# Editing a nanobody against a PqqD family protein

The target was an HPr-rel-A system PqqD family protein from Bacteroidota, possibly a single domain of it.

Target sequence: MRIKPTIAINDNGFLFDPNTGESYTTNPVGREIVFHLKNGMQENEIKEEIRARYDVEEITLEKNMIDFFAMLKHYNLSEEKDK

Starting nanobody (VHH): QVQLVESGGGLVQAGGSLRLSCAASGFSGPPDFMAWFRRAPGKEREFVAAIEDSGGDTFYTDSVKGRFTISRDHAKNTVSLQMNSLRPEDTAVYYCAALRFDGDSILQRVDYYWGQGTRVTVSA

Here is the predicted structure of the unmutated complex.
């Protein structure tokens, strides 16, 4: 899974879809997930990177990651990788 | 109470120029993102151009790139759209939109505040 290349993303975790005109925001954890997805990191790697930087329980982070990817699909912000 | 007031619309011949302006008031601070959308007769509203608050990134739909320029005056809390080389297909009601970022959720859609619109008619 990746964020669609057409989605504009800034360093503050703002996302903008020029095809729909809709805008989206993230909290600090969501911003890091977006950053790592943009750089091609896989879901498990993202989870480990966040746990290395934040004092968060693994189960809590797994729930947050599931919710985040579900929201990406719900808003049509994601696509499957070509490869 | 948030208000966005557009001005600058009118009738212009193809190849001509217009400058739209939008004054924002009632926000607790500067809007994080301001944009122009348009709705042509019988069509859905579409994105035209946007500018992020930091005097930073601008975004344009493909059909207006190189012809339209969005700009912002932080002192007057206004956004402008300079429209050059206008074409009949640019005929629409142009709406100003603004929002403030809210980062409490891990990911959420943010609603725009909308102006009333200003009509632009481009004749052949």
């Amino acid at each position: 899974m990746r964020i669609k290349p057409t989605i504009a993303i800034n360093d503050n975790g703002f996302l903008f879809d020029p095809n729909t005109g809709e805008s989206y925001t993230t909290n600090p954890v969501g911003r890091e997930i977006v950053f790592h997805l943009k750089n091609g990191m896989q879901e498990n790697e993202i989870k480990e990177e966040i746990r290395a930087r934040y004092d968060v329980e693994e189960i809590t982070l797994e729930k947050n990651m599931i919710d985040f990817f579900a929201m990406l699909k719900h808003y049509n912000l994601s696509e499957e990788k070509d490869k | 109470q948030v208000q966005l007031v557009e001005s600058g619309g009118g009738l212009v011949q193809a190849g001509g120029s217009l400058r739209l302006s939008c004054a924002a008031s009632g926000f607790s601070g500067p809007p994080d993102f301001m944009a122009w959308f348009r709705r042509a007769p019988g069509k859905e509203r579409e994105f035209v151009a946007a500018i992020e608050d930091s005097g930073g990134d601008t975004f344009y739909t493909d059909s207006v790139k190189g012809r339209f320029t969005i700009s912002r005056d932080h002192a007057k809390n206004t956004v402008s759209l300079q429209m050059n080389s206008l074409r009949p297909e640019d005929t629409a009601v142009y709406y100003c939109a603004a929002l403030r970022f809210d980062g409490d959720s891990i990911l959420q859609r943010v609603d725009y505040y909308w102006g009333q619109g200003t009509r632009v008619t481009v004749s052949a």

The site combined a strand surface, including target F14, F16 and G21 through T26, with a helical patch around target F68, M71, L72 and Y75. The binder's CDR3 made backbone hydrogen bonds along target S23, T25 and N27 and reached across to the helices. CDR1, CDR2 and framework side chains covered the strands and nearby loops.

All structures and binding effects here were computed, and none was measured. Numbering is sequential along each chain, with no antibody scheme applied, and "the parent" means the best design at the time of each edit.

## S105→N

Binder S105, in CDR3, shared a backbone hydrogen bond with target N27. With S105→N, predicted binding weakened. The backbone bond survived, but the salt bridge between binder R109 and target E22 disappeared, so the cost may have been indirect.

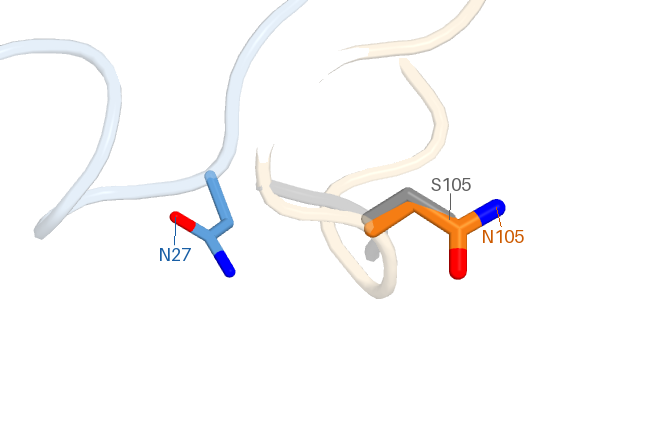
S105→N beside target N27, with the old side chain in gray, the new one in orange and the target in blue. In every panel, a dashed line is a polar contact in that particular model; some don't hold up in repeat predictions, and the text doesn't count them.

## I106→N

Binder I106 lay against target N27, G30, N64 and F68. The variant with I106→N was predicted to underperform the parent by a wide margin. It could not be placed reliably on the target. A plausible reading is that a polar amide was a poor substitute for hydrocarbon next to F68.

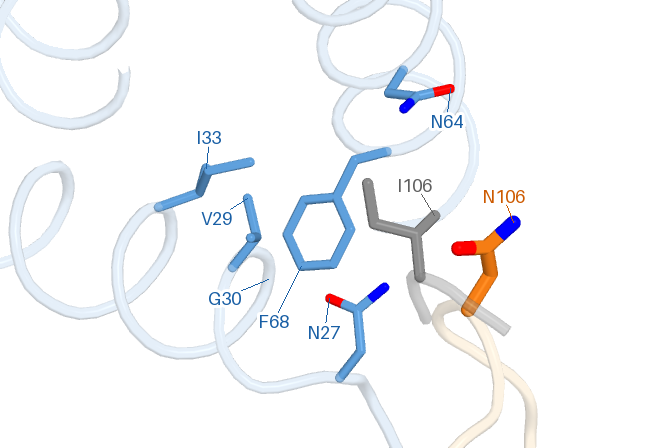
I106→N among target N27, V29, G30, I33, N64 and F68.

## L107→E

Binder L107 sat among target F68, M71, L72 and Y75. For modelled binding, L107→E was very harmful. No dependable complex emerged, but burying a carboxylate among these largely nonpolar side chains would probably strip away its water with little in return.

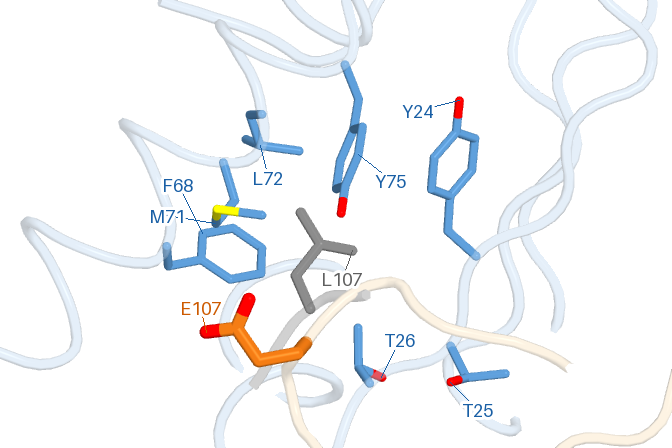
L107→E laid onto the parent's pose, near target F68, M71, L72 and Y75.

## L107→M

The same leucine in the helical patch next became methionine. This edit was predicted to reduce affinity. M107 kept target F68, M71 and L72 and reached Y24, T26 and L77, but lost Y75. Staying hydrophobic probably limited the damage, although the flexible chain seems to have fitted less well than leucine despite its wider reach.

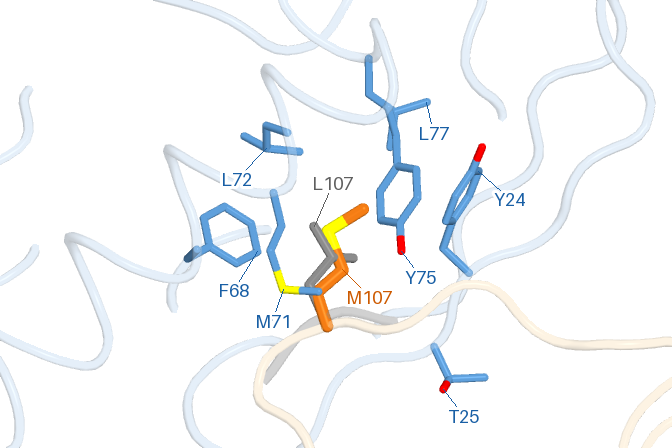
L107→M with target Y24, F68, M71, L72, Y75 and L77.

## R109→Q

Binder R109 rested against target E22, Y24 and Y75, with a salt bridge to E22 and a backbone hydrogen bond to Y75. With R109→Q, computed binding weakened. The variant's placement was uncertain. Glutamine is shorter and neutral, which makes loss of the charge pair a likely cause.

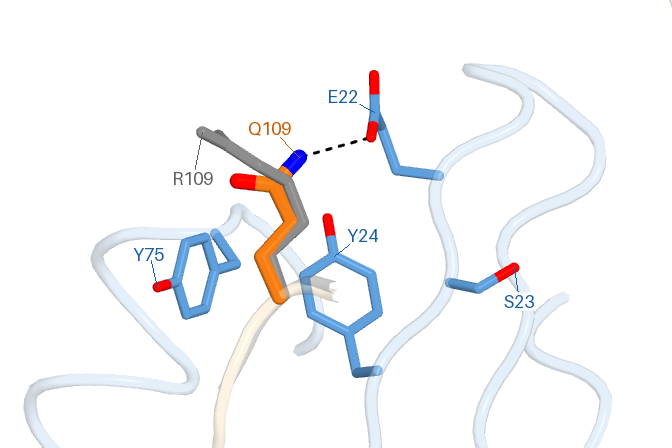
R109→Q beside target E22, S23, Y24 and Y75.

## R100→L

Binder R100, in CDR3, had no consistent contact with the target. The variant with R100→L fell far below the parent in predicted binding and gave no trustworthy pose. Interface contacts do not explain this, though the arginine may have helped CDR3 hold its shape.

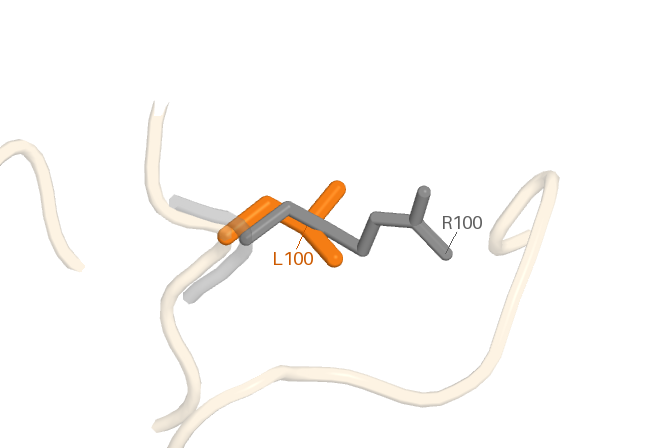
R100→L laid onto the parent's pose, with no target residue close enough to draw.

## R109→F

Phenylalanine replaced the binder arginine that paired with target E22 and lay against Y24 and Y75. For predicted binding, R109→F was very harmful. The new contacts could not be established. Any ring stacking with the tyrosines presumably failed to replace the arginine's charge and flexible reach.

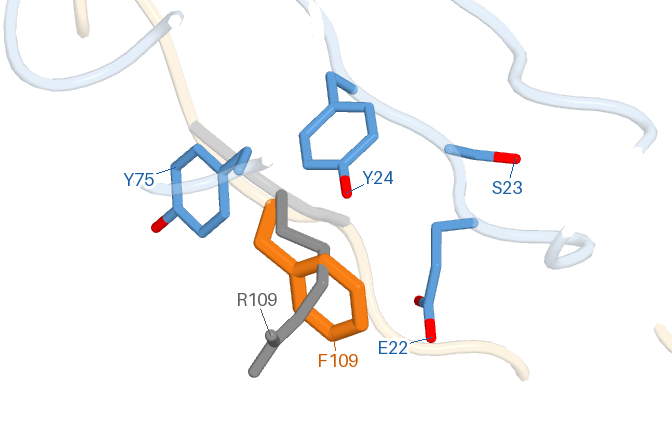
R109→F beside target E22, S23, Y24 and Y75.

## V110→T

Binder V110 paired its backbone with target S23 and contacted Y24 and T25. V110→T came out as affinity-reducing in the prediction. Threonine kept the backbone pairing and hydrogen-bonded to T25, while binder L107 picked up target T26. Valine's packing was lost, however, and the new hydrogen bond apparently did not repay it.

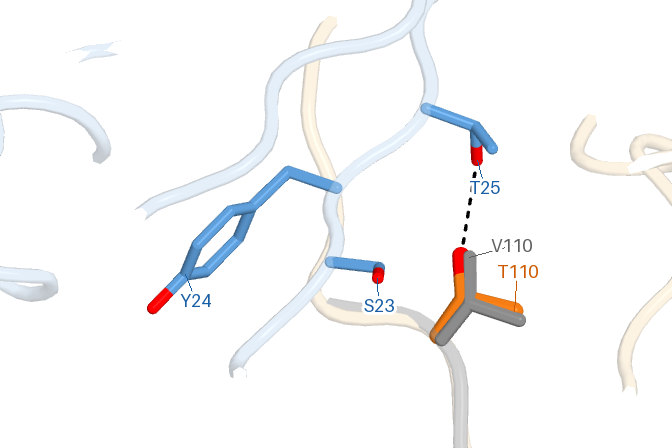
V110→T along target S23, Y24 and T25.

## G103→Y

Binder G103 only grazed the target from T25 to P28. With G103→Y, predicted binding improved, and this variant became the parent. The tyrosine settled against target T25, and binder L107 gained contact with T26. The ring probably covered surface that glycine had left open.

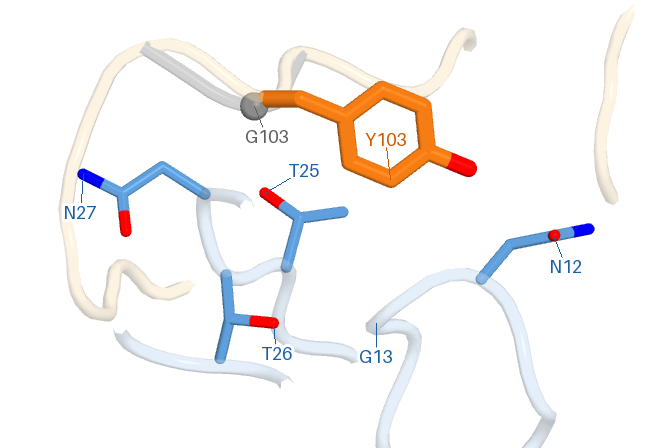
G103→Y near target N12, G13, T25, T26 and N27.

## L107→V

Binder L107 now touched target T26 as well as F68, M71, L72 and Y75. The variant with L107→V was predicted to bind far more weakly than the parent. Valine kept T26, F68 and M71 but lost L72 and Y75. Other contacts shifted both ways, including a new backbone bond from binder I106 to target N27 and the loss of binder Y103's contact with T25. Valine was likely too short to fill the patch.

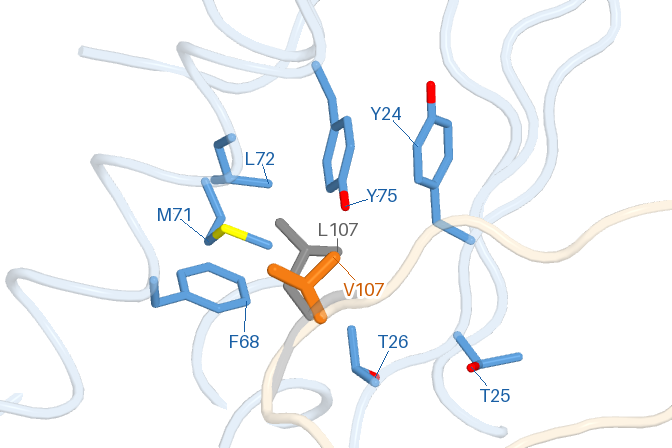
L107→V facing target T26, F68, M71, L72 and Y75.

## D104→S

Binder D104 made only glancing contact with target N27. For computed binding, D104→S was highly beneficial, and it was carried forward with Y103. Serine was just as peripheral, but binder I106 gained target V29. That small change hardly explains the size of the effect. Removing a negative charge, or letting the loop settle differently, may have helped.

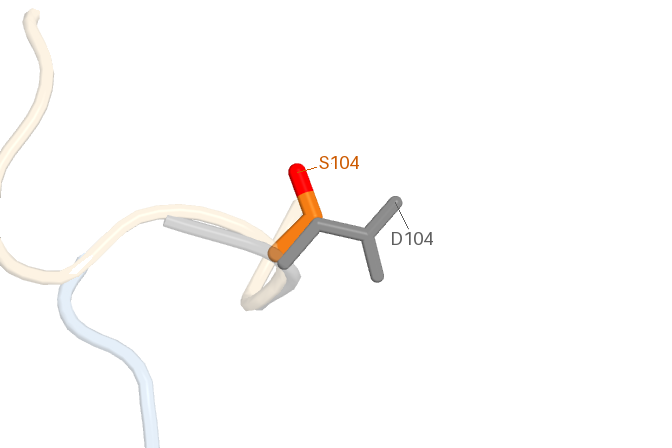
D104→S, with no target residue near enough to be shown.

## F33→L

Binder F33, in CDR1, lay against target F14 and F16. The variant with F33→L was predicted to outbind the parent and replaced it. Leucine itself kept only F16, but binder A50 gained target F16, binder E52 gained F14 and binder Y103 gained G13. Binder Y112 lost its hydrogen bond to target S23. The smaller side chain may have let its neighbours approach more closely.

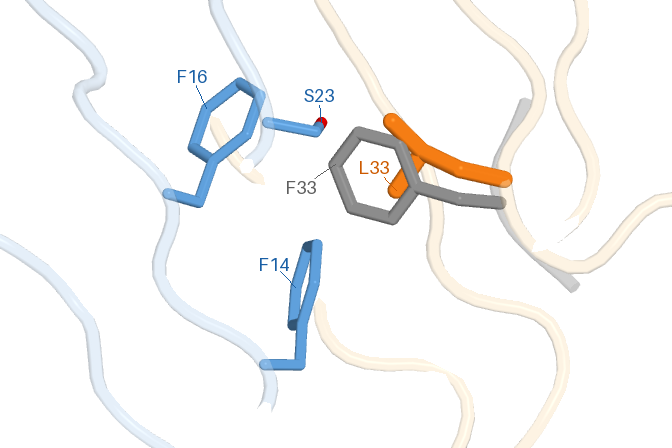
F33→L with target F14, F16 and S23.

## I106→S

In this parent, binder I106 contacted target V29, G30, N64, D67 and F68. The predicted effect of I106→S was lower affinity. Serine merely brushed T25 through N27 and F68. Binder Y103 gained target N12 and F14, and binder L107 gained L77, while binder A50 lost F16. The gains apparently could not replace isoleucine's packing against the helices.

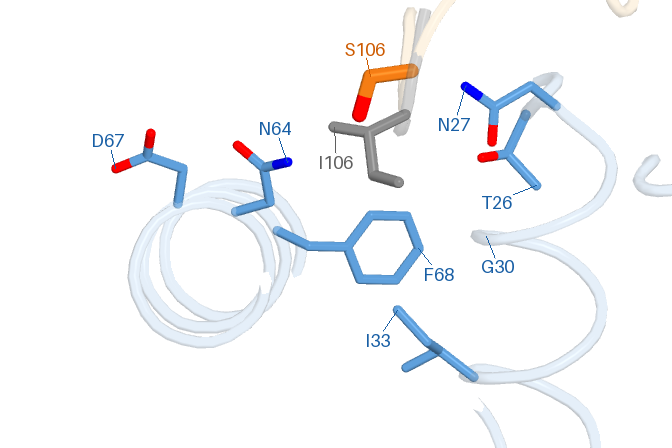
I106→S among target N27, G30, I33, N64, D67 and F68.

## I106→G

Glycine removed the same helix-facing binder side chain altogether. With I106→G, modelled binding weakened. Only faint contacts with target T25 through N27 remained there, although binder Y103 again reached N12 and F14, and binder L107 made a backbone hydrogen bond to T26. Lost hydrophobic bulk would fit all the replacements of I106. Asparagine's larger penalty arose in a different parent, so the sizes are not directly comparable.

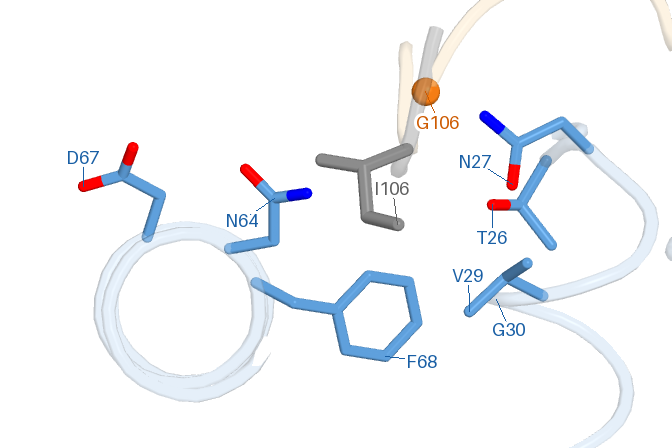
I106→G among target N27, V29, G30, N64, D67 and F68.

## L99→T

Binder L99 lightly touched target S23. The variant with L99→T roughly matched the parent in predicted binding and was not kept. Threonine had no persistent target contact. Binder V110 and Y112 gained interactions with target S23, while binder E52 lost its hydrogen bond to N10, and these changes may have cancelled out.

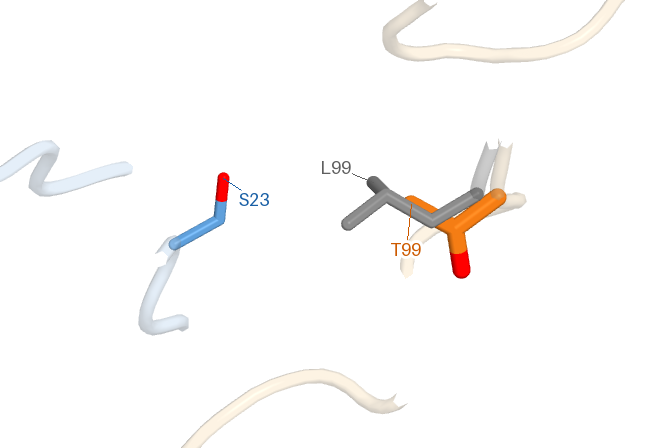
L99→T near target S23.

## F101→R

Binder F101 rested on target F14 and T25. For predicted binding, F101→R was very harmful. Arginine touched the same residues, while binder Y103 lost target G13. Similar contacts can hide different chemistry: a flexible, charged chain probably suited F14 much less well than a flat, nonpolar ring.

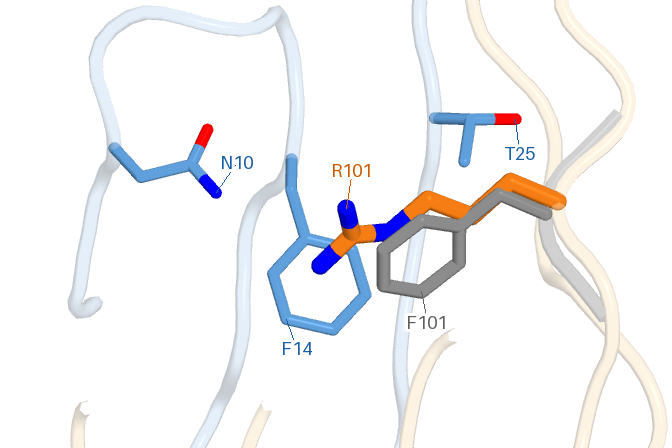
F101→R with target N10, F14 and T25.

## R109→Y

Binder R109 still bridged to target E22 and lay against Y24 and Y75. R109→Y was computed to be strongly affinity-reducing. Tyrosine retained those neighbours but lost the salt bridge and the backbone hydrogen bond to Y75. Binder Y103 also lost target G13, and binder I106 lost D67. Together with glutamine and phenylalanine, this suggests that the positive charge mattered and that rings were especially poor substitutes.

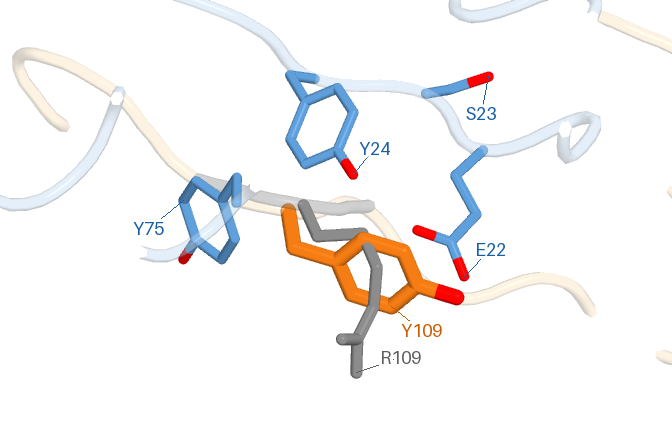
R109→Y beside target E22, S23, Y24 and Y75.

## Y103→G

Binder Y103, now against target G13 and T25, was returned to glycine. With Y103→G, predicted binding weakened sharply. Glycine only skimmed T25 through N27, although binder Y112 recovered its hydrogen bond to target S23. The ring's packing therefore seemed to remain valuable with S104 and L33 in place.

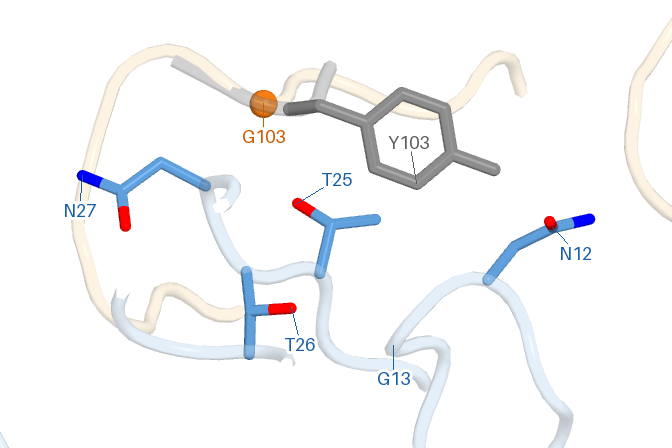
Y103→G near target N12, G13, T25, T26 and N27.

## F59→W

Binder F59, in CDR2, contacted target A8 and F16. The variant with F59→W was predicted to bind about as well as the parent, which was retained. Tryptophan kept both contacts and added target P18, suggesting room for a larger ring but little benefit from it.

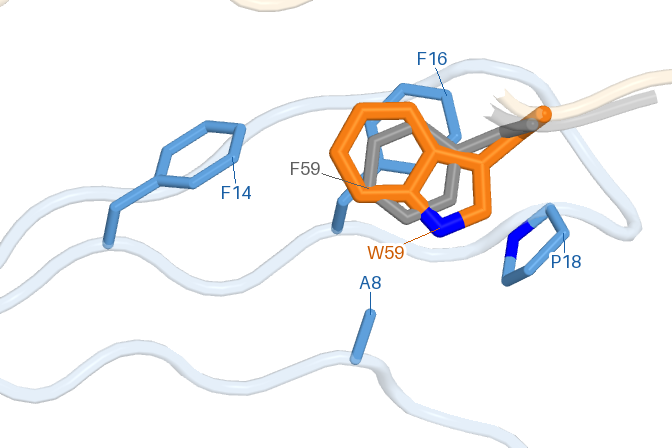
F59→W with target A8, F14, F16 and P18.

## The best design and what this target wants

The best design carried F33→L + G103→Y + D104→S. Its predicted binding was far better than that of the starting nanobody, and its interface was modelled with confidence.

Final sequence: QVQLVESGGGLVQAGGSLRLSCAASGFSGPPDLMAWFRRAPGKEREFVAAIEDSGGDTFYTDSVKGRFTISRDHAKNTVSLQMNSLRPEDTAVYYCAALRFDYSSILQRVDYYWGQGTRVTVSA

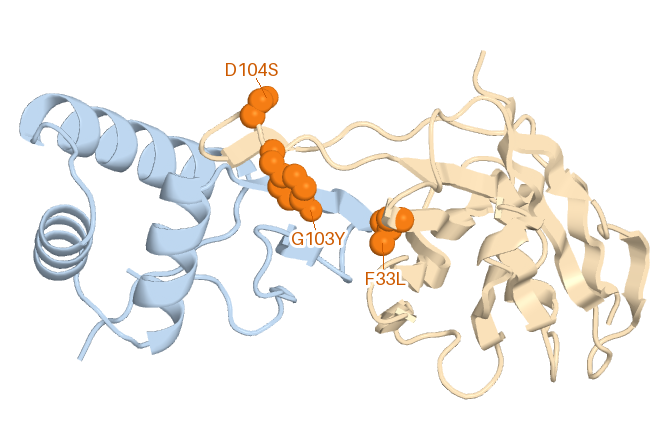
The whole final complex, with the target in pale blue, the binder in pale orange and the side chains from F33→L + G103→Y + D104→S as orange spheres.

The predictions favor a CDR3 that pairs its backbone with target S23, T25 and N27 while setting hydrophobic side chains against the helices. That means isoleucine at binder 106 and leucine at 107, where shape appears to matter along with hydrophobicity. Along the strands, they favor binder R109 opposite target E22, V110 against Y24 and T25, F101 on F14, and Y103 over G13 and T25.

Around this core, the predictions prefer serine to aspartate at binder 104 and leucine to phenylalanine at 33, where binder F47, A50 and F59 help cover target F16. Threonine at binder 99 and tryptophan at 59 were tolerated without a clear gain.

They argue against small or polar residues at binder 106, a charged, shorter or more flexible chain at 107, neutral replacements at 109, arginine at 101, glycine at 103, asparagine at 105 and threonine at 110. They also favor keeping binder R100, whose replacement by leucine was costly even though it had no lasting contact with the target.